Designing a minibinder against the histidine kinase mak3

How does a small protein hold on to a surface that mixes greasy side chains, charges and exposed backbone? Covering nonpolar atoms is usually favorable, but every polar group taken out of water needs a new partner. That is the chemical problem at this site on the peroxide stress-activated histidine kinase mak3 from Colletotrichum.

The target sequence, possibly a single domain of the protein: MTRIKPAPVKILVANDNRVNRMLLAKYLKQLGHDYEFVTNGKEAFEAYQNNPETYQWILMKTSMPVIGGMESTRLIREFEHERNLEQCGIIWLVASMLSVRQDLVREYAVTAIMQWPVKMNNFARMLKEAGVPTALPEPALS

The starting binder: MKTEEEVERELQAVKDSGLPEEEINRRVAEILEAEWRARGGGRKRFIAMMEEDGDINILMIPIQ

Predicted starting complex, target first:
């Protein structure tokens, strides 16, 4: 099997707040990331389920109606286990670090937790610290 | 285990300390790491990053 240069990483963003989606779109565009938005946890799981190879990174707001980000993460991890897939990176966006269910962070293999909101420069630094690849024009494979 | 209000008071004391930004960030991360450990969360890595307006942003990365 011949190794192929990966396409740019496409980030799936689950956020039910229109203003925050507009802000996140601006941030991700300025960083050169491809992205797709969904507005609740059910849509996030379905989008990932349909295209797991495309969505290697998910920015998941935890507090969303109907199905929140924590339950969506559980469903994604169950799907990955059932399909024998490598786990995607999942970054939770939370309003307060002290309100996070700490047991679920390990149980659901959460990649990182970002306290929202943040400004552009720290958003970029946080993605890098969490391990999101740089989405600049096709650098050499690592 | 500390209340959220007690933790906020400790964080504010660090912010008001007059220490360099880098040291404030380090101490904020240490306070949060200790509190998460006290609440049964295990070891985590907290990274604090001060904004230009003085707000401190928080990232947490679980230790594998």
């Amino acid at each position: 099997m011949t190794r192929i240069k990966p396409a740019p990483v496409k980030i799936l963003v689950a956020n039910d707040n229109r203003v925050n989606r507009m802000l996140l779109a601006k941030y991700l565009k300025q960083l050169g990331h491809d992205y797709e938005f969904v507005t609740n946890g059910k849509e996030a799981f379905e989008a990932y389920q349909n295209n797991p190879e495309t969505y290697q990174w998910i920015l998941m707001k935890t507090s969303m109606p109907v199905i929140g980000g924590m339950e969506s993460t559980r469903l994604i991890r169950e799907f990955e286990h059932e399909r024998n897939l490598e786990q995607c990176g999942i970054i939770w966006l939370v309003a307060s670090m002290l309100s996070v269910r700490q047991d679920l962070v390990r149980e659901y293999a959460v990649t990182a937790i970002m306290q929202w909101p943040v400004k552009m420069n720290n958003f970029a630094r946080m993605l890098k610290e969490a391990g999101v690849p740089t989405a600049l024009p096709e650098p050499a494979l690592s | 285990m500390k209340t959220e209000e007690e933790v906020e008071r400790e964080l504010q004391a660090v912010k008001d300390s007059g220490l360099p930004e880098e040291e404030i960030n380090r101490r904020v991360a240490e306070i949060l790491e200790a509190e998460w450990r006290a609440r049964g969360g295990g070891r985590k890595r907290f990274i604090a990053m001060m904004e230009e307006d003085g707000d401190i942003n928080i990232l947490m990365i679980p230790i594998q």

All structures and outcomes here are computed, and none rests on a binding measurement. The binder has 64 residues, with two helices followed by two strands, so any higher residue number belongs to the target. Each candidate adds mutations to the parent sequence, meaning the best design so far.

Problem: What happens when E51R and L59Y are made, one in each strand?

Solution: The candidate is a much poorer predicted binder. In the parent sequence, Glu51 hydrogen-bonds to the backbone of the target's Lys119, and Leu59 rests against the target's Met114 and Met126. The candidate has no reliable pose, so its contacts cannot be read. Arginine beside a lysine and a bulky phenol among methionines are both plausible liabilities.

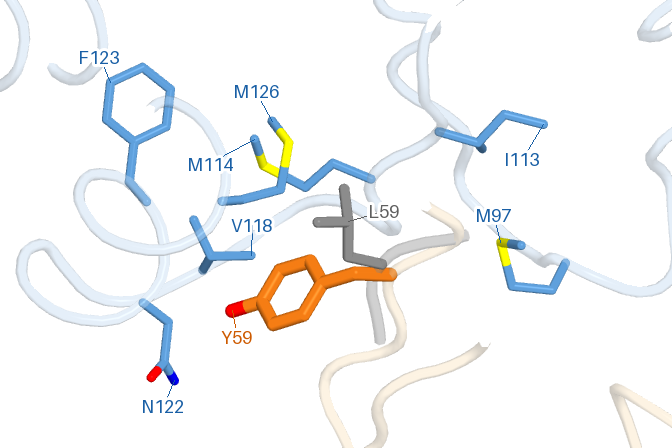
L59Y near the target's Met114, Val118 and Met126, with the old side chain gray, the new one orange and target residues blue. Only one of the repeated predictions is pictured each time, with dashes for its possible hydrogen bonds; only those that persist from model to model count as bonds in the text.

Problem: How does the binder fare with E4S in the first helix and N57L in the second strand?

Solution: This is a poorer predicted binder. Ser4 only grazes the target's Leu98, which Glu4 lay against. Leu57 touches the target's Gln115 and Val118 but cannot reproduce the hydrogen bond from Asn57 to the target's Asn122. The binder's Met49 also loses its backbone bond to Asn122, and new hydrogen bonds elsewhere apparently do not compensate.

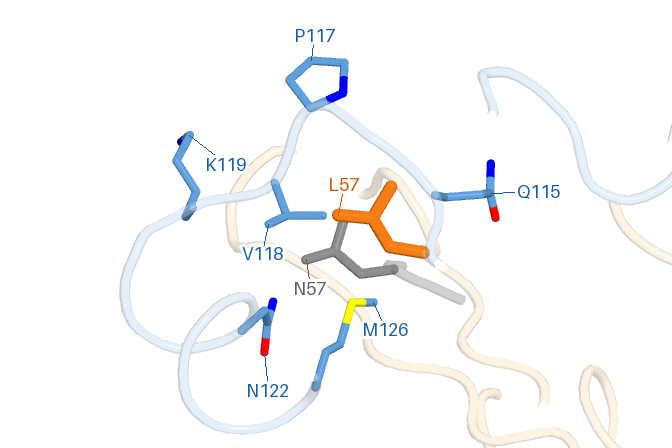
N57L with the target's Gln115, Val118 and Asn122.

Problem: What follows from W36F in the second helix together with I61L in the second strand?

Solution: The result is a better predicted binder, and it becomes the parent sequence. Trp36 lay against the target's Val100, Gln102 and Val105, whereas the smaller Phe36 meets Met97, Leu98 and Gln102. Leu61 touches the target's Ala112, where Ile61 touched Glu129. The binder's Lys44 also moves onto Gln102, away from the like charge of Arg106. Better matching of nonpolar surfaces may explain the gain, though neither mutation can be credited alone.

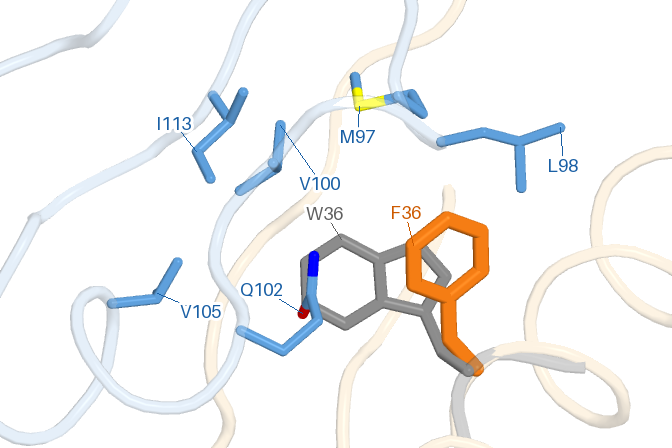
W36F with the target's Met97, Leu98, Val100, Gln102 and Val105.

Problem: What do two small branched residues, from R39V and M49T, do to the design?

Solution: They give a much poorer predicted binder. Arg39 only brushed the target's Leu98, and Val39 makes no lasting contact. Met49 lay across the target's Asn122, Arg125 and Met126, with a backbone hydrogen bond to Asn122. Thr49 loses that bond and scarcely reaches the helix, which suggests that a long side chain is useful here.

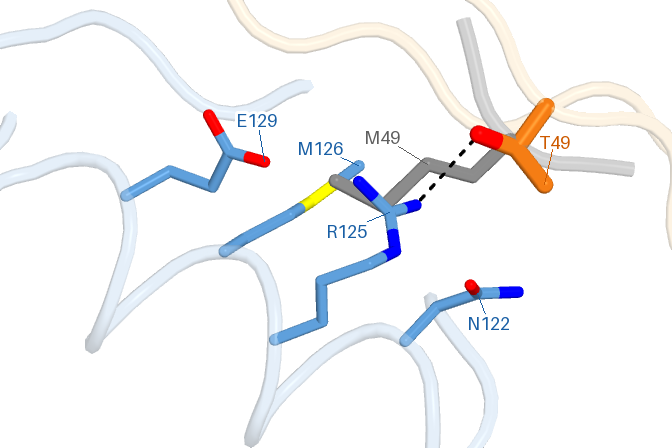
M49T facing the target's Asn122, Arg125 and Met126.

Problem: Suppose two strand methionines are replaced, through M49I and M60Q. What then?

Solution: The candidate is a poorer predicted binder. Ile49 touches the same target residues as Met49 but lacks the backbone bond to Asn122. Gln60 keeps the contacts of Met60 with the target's Met97 and Ile113, and hydrogen-bonds to Gln102. An amide may be a poor exchange for methionine among such greasy neighbors. The binder's Leu61 and Pro62 also slip off Ala112 and Val105.

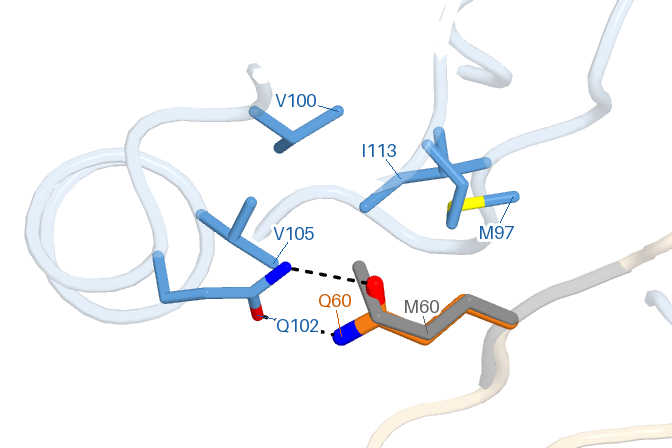
M60Q among the target's Met97, Gln102 and Ile113.

Problem: How are I58R and M60Y received in the second strand?

Solution: A much poorer predicted binder results. In the parent sequence, Ile58 and Met60 both press on the target's Met97 while their backbones pair with Gln115 and Ile113 respectively, joining binder strand to target strand. No dependable pose emerges for the candidate. A charge and a large ring may be hard to fit into so close a junction.

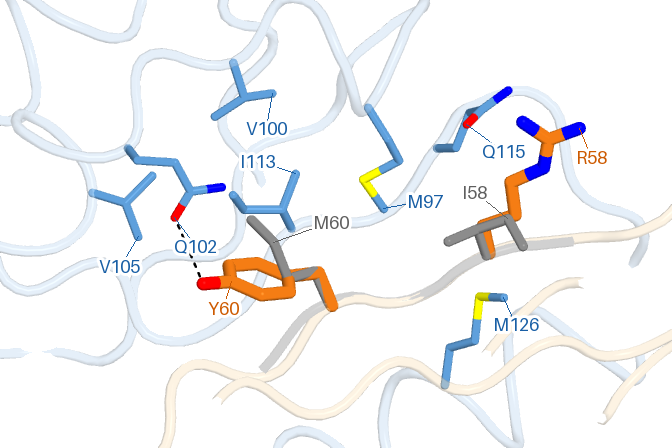
M60Y and I58R near the target's Met97, Ile113 and Gln115.

Problem: What is the effect of R39E in the second helix with I63V near the chain's end?

Solution: The pair makes a much poorer predicted binder. Glu39 settles against the target's Gln102 instead of skimming Leu98, and Val63 loses the faint contact of Ile63 with Arg106. The binder's Phe36 also leaves Met97. These modest changes do not readily explain so large a drop.

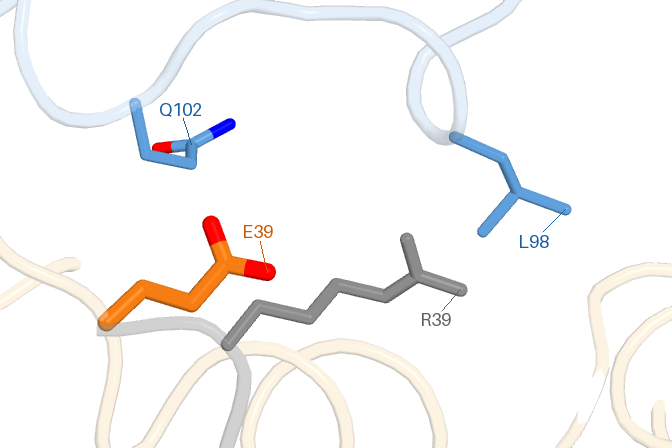
R39E with the target's Leu98 and Gln102.

Problem: What comes of R45E and M50F, both in the first strand?

Solution: This candidate is a much poorer predicted binder. Arg45 formed a salt bridge with the target's Glu129, while Glu45 carries the same charge as that residue and makes no stable contact. Position 50 goes from grazing Asn122 to bonding with it through the backbone, but the binder's Phe46 comes off Met97. The charge reversal is a likely contributor, although it is not tested alone.

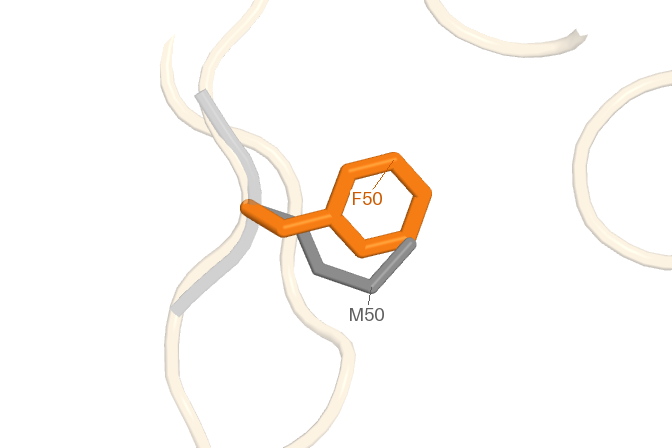
M50F, with no target residue near enough to be drawn.

Problem: Where do I47M and E51L leave the design?

Solution: They leave it a poorer predicted binder. Met47 lies against the target's Glu129 just as Ile47 did. Leu51 still touches the target's Lys119 but cannot hydrogen-bond to its backbone as Glu51 did. The binder also loses the Asp53 salt bridge to Lys119 and the Met49 bond to Asn122. Despite new hydrogen bonds elsewhere, a greasy residue seems ill suited to this charged corner.

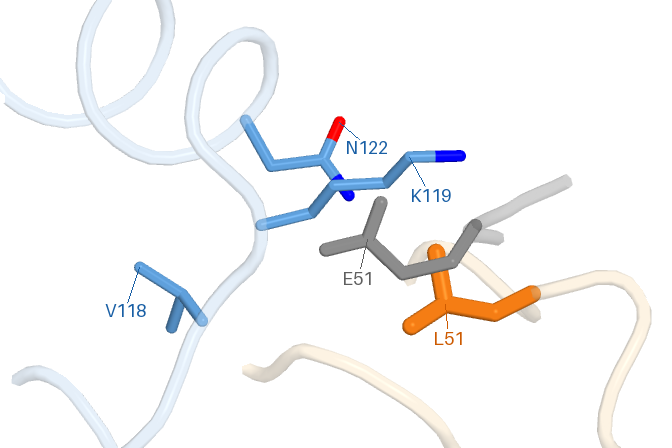
E51L beside the target's Val118, Lys119 and Asn122.

Problem: What about N57S and P62F, at either end of the second strand?

Solution: Together they yield a poorer predicted binder. Asn57 rested on the target's Val118 and hydrogen-bonded to Asn122, and the shorter Ser57 hardly reaches either. Phe62 lies on the target's Arg106, whereas Pro62 lay on Val105. The binder's Met49 loses its bond to Asn122 too, so a looser hold on that asparagine may be part of the cost.

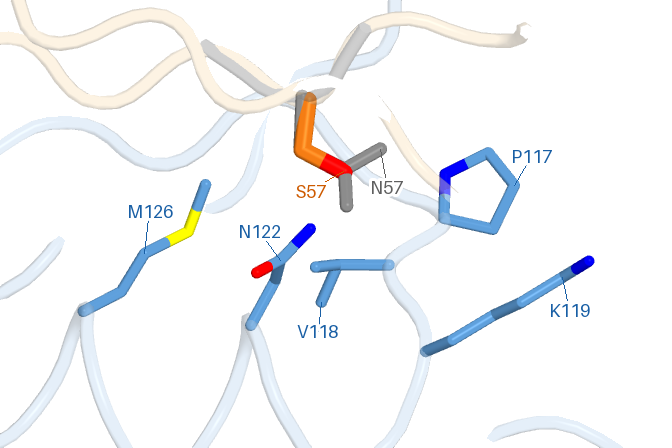
N57S with the target's Val118, Asn122 and Met126.

Problem: How does the binder respond to the neighboring mutations L59I and M60Y?

Solution: It becomes a much poorer predicted binder. Ile59 keeps the target's Met126 but trades Met114 for Ala112. Tyr60 preserves the backbone pairing with Ile113 and hydrogen-bonds to Gln102, while the binder's Phe36, Lys44 and Leu61 each lose packing. Strand pairing alone appears insufficient when the side chains change shape.

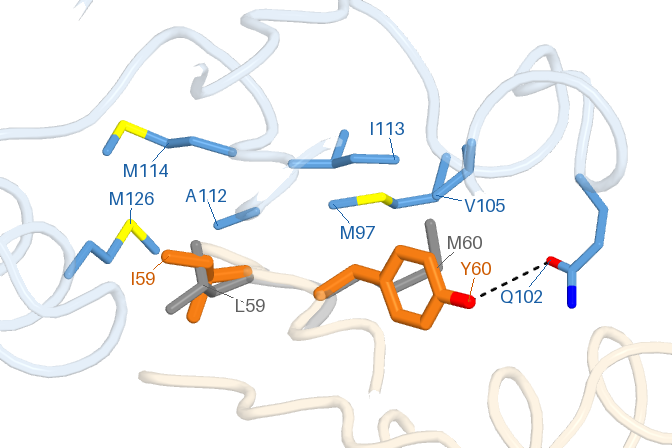
M60Y and L59I with the target's Met97, Gln102, Ala112, Ile113, Met114 and Met126.

Problem: And if the same positions receive L59E and M60Q?

Solution: The outcome is a much poorer predicted binder. The contacts of Leu59 and Met60 with the target's methionines give way to a complex too uncertain to interpret. M60Q was compatible with a defined pose earlier, so suspicion falls on Glu59, whose charge would face the nonpolar Met114 and Met126.

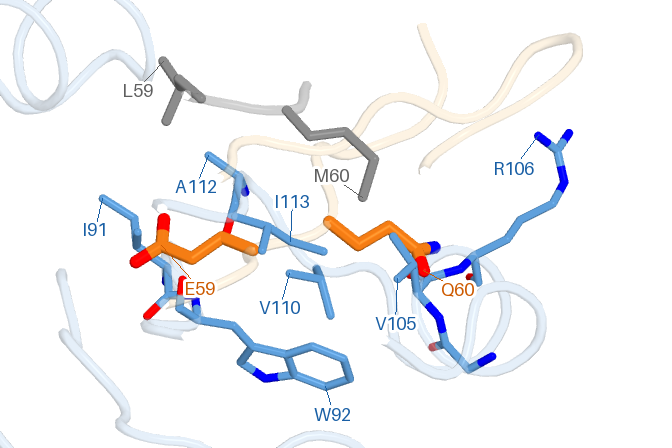
M60Q and L59E laid onto the parent sequence's pose, with target residues including Val105, Ala112 and Ile113.

Problem: What do the conservative mutations K44R and E51Q bring?

Solution: They bring a poorer predicted binder. Lys44, in the loop before the first strand, touched and hydrogen-bonded to the target's Gln102. Arg44 instead sits near the positive Arg106. Gln51 keeps the contacts of Glu51 with the target's Lys119 but has no negative charge to offer it. Both changes plausibly worsen the electrostatics.

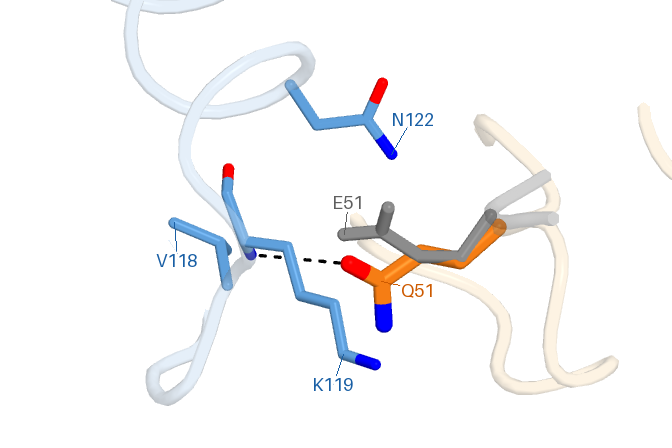
E51Q with the target's Val118, Lys119 and Asn122.

Problem: What happens when one strand residue shrinks and another grows, with I47A and L59F?

Solution: The candidate is a poorer predicted binder. Ala47 no longer reaches the target's Glu129. Phe59 keeps Met114 and Met126 and adds Val118 and Asn122, but the binder's Phe36 shifts from Met97 and Leu98 toward Val100. Wider contact at one position can evidently come with losses at others.

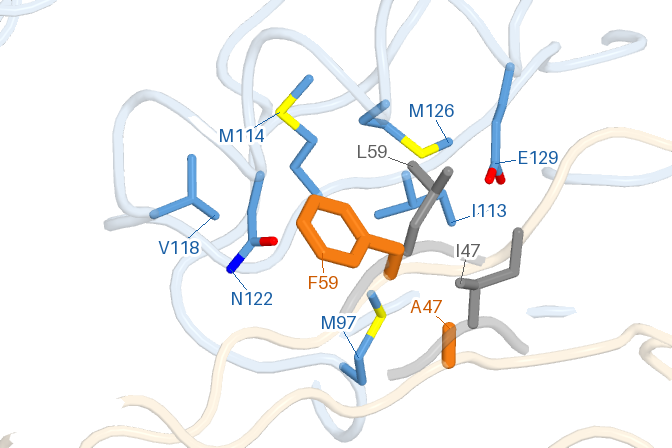
L59F and I47A with the target's Met114, Val118, Asn122, Met126 and Glu129.

Problem: How do E35Y in the second helix and E51D in the first strand turn out?

Solution: They make a better predicted binder, which takes over as the parent sequence. Glu35 had no steady partner, whereas Tyr35 lies against the target's Leu98, as does the binder's Glu8. Asp51 loses the backbone bond to the target's Lys119 but stays beside it and keeps the negative charge. Leu59 and Met60 also gain contact with Glu129 and Val100 respectively. Covering Leu98 with a ring is a reasonable explanation, though the two mutations are not separated.

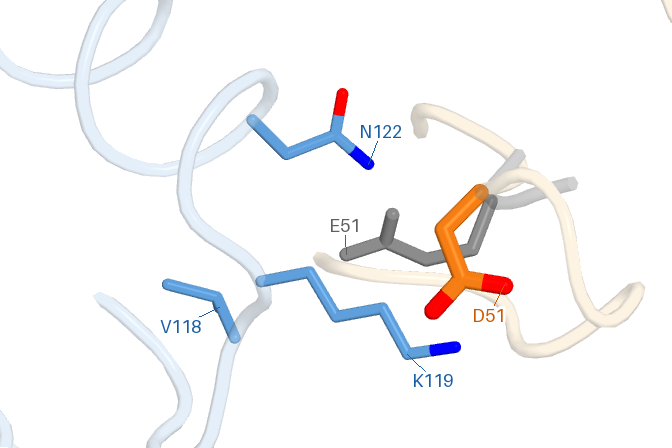
E51D beside the target's Val118, Lys119 and Asn122.

Problem: What is the result of I47L with N57D, each close in size to the residue it replaces?

Solution: The result is a poorer predicted binder. Leu47 still touches the target's Glu129. Asp57 keeps the contacts of Asn57 and adds a hydrogen bond to the backbone of Lys119, while the binder's Leu59 loses Glu129. The contacts say little about why, though taking a charge out of water beside Val118 could be costly.

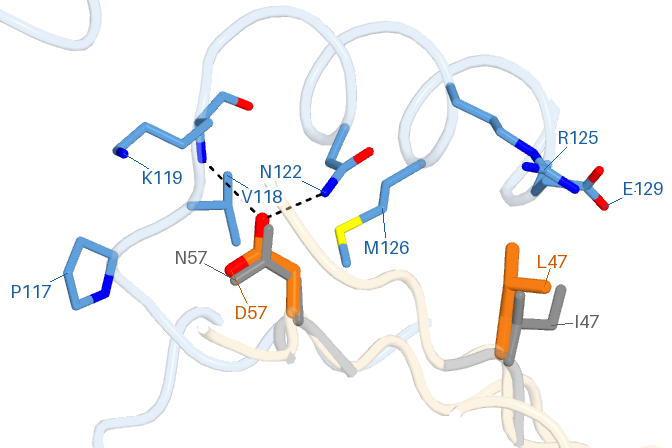
N57D and I47L with the target's Val118, Lys119, Asn122 and Glu129.

Problem: How does the design fare with M49N and L61Y?

Solution: It is a poorer predicted binder. Asn49 retains only the target's Asn122, giving up Arg125, Met126 and the backbone bond. Tyr61 keeps Ala112 and adds a hydrogen bond to Glu129, but the binder's Met60 and Pro62 leave Val100 and Ile113. The lost nonpolar packing probably outweighs the polar gains.

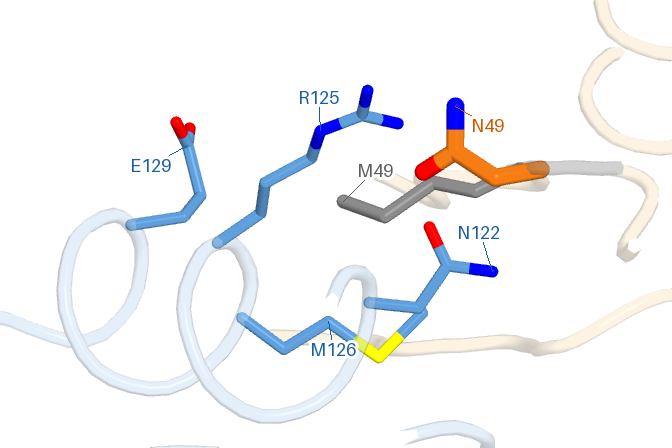
M49N facing the target's Asn122, Arg125 and Met126.

Problem: What do the new charges of M49E and E52R do?

Solution: They produce a much poorer predicted binder. Glu49 forms a salt bridge with the target's Arg125 and a hydrogen bond to Asn122, but loses the packing of Met49, including that on Met126. Arg52 makes no lasting contact, where Glu52 brushed Lys119. Even with a new Asp51 salt bridge to Lys119, charge pairs seem unable to replace the methionine's fit.

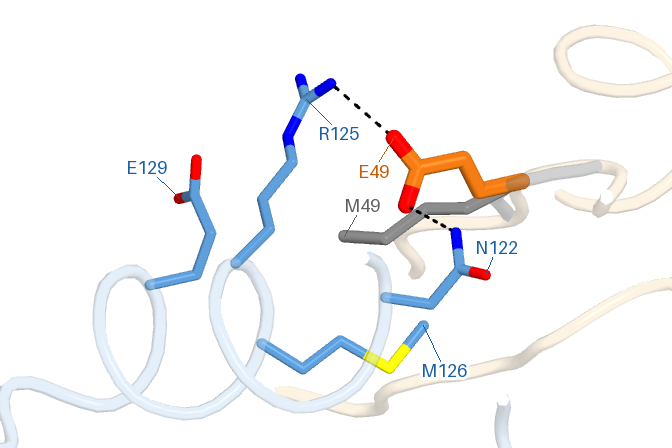
M49E with the target's Asn122, Arg125 and Met126.

Problem: What follows from K44P in the loop and I58V in the second strand?

Solution: This candidate is a better predicted binder and becomes the parent sequence. Pro44 touches the target's Gln102 as Lys44 did, but removes a positive charge from the neighborhood of Arg106 and may stiffen the loop. Val58 keeps Met97 and the strand pairing with Gln115, and gains a further backbone hydrogen bond to Gln115. The binder's Pro62 picks up Thr111 while Leu61 leaves Ala112. Either mutation, or both, could account for the gain.

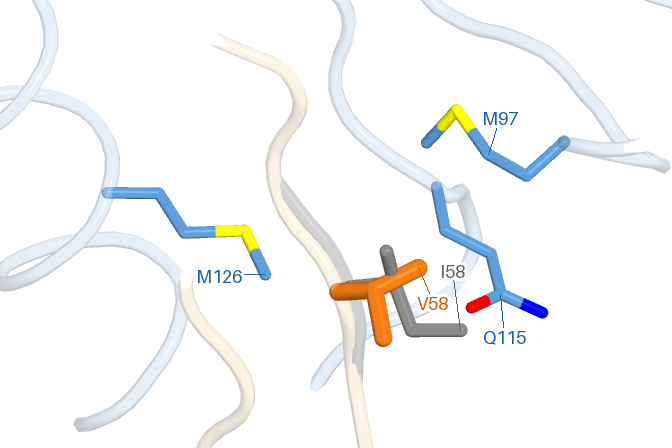
I58V with the target's Met97, Gln115 and Met126.

That candidate is the best design overall. It carries E35Y, W36F, K44P, E51D, I58V and I61L, and it is a much better predicted binder than the start, with a confidently modelled interface.

The final sequence: MKTEEEVERELQAVKDSGLPEEEINRRVAEILEAYFRARGGGRPRFIAMMDEDGDINVLMLPIQ

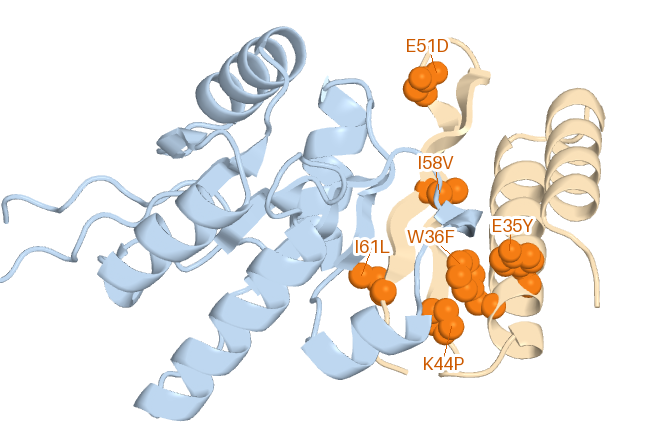
The final complex, with the target pale blue, the binder pale orange and the side chains that differ from the start as orange spheres.

What, then, does this target want? The predictions favor a binder strand paired with the target's Ile113 and Gln115 and lined with moderately sized nonpolar side chains: Val58 and Met60 on Met97, and Leu59 on Met114 and Met126. Alongside it, they favor a long, uncharged Met49 across Asn122, Arg125 and Met126, a neutral Asn57 bonded to Asn122, and Ile47 against Glu129. Aromatic rings at binder positions 35 and 36 suit the patch around Leu98, Val100 and Gln102, with proline at 44 nearby. Acidic residues at 51 and 53 suit the target's Lys119, and Arg45 is worth keeping near Glu129.

The predictions disfavor charges or large rings at binder positions 58 to 60, short or polar replacements for Met49, and like charges facing the target's Arg106, Lys119 or Glu129. Since the mutations come in pairs, these preferences are inferences, but several candidates suggest that an added hydrogen bond or salt bridge seldom repays a loss of close nonpolar fit.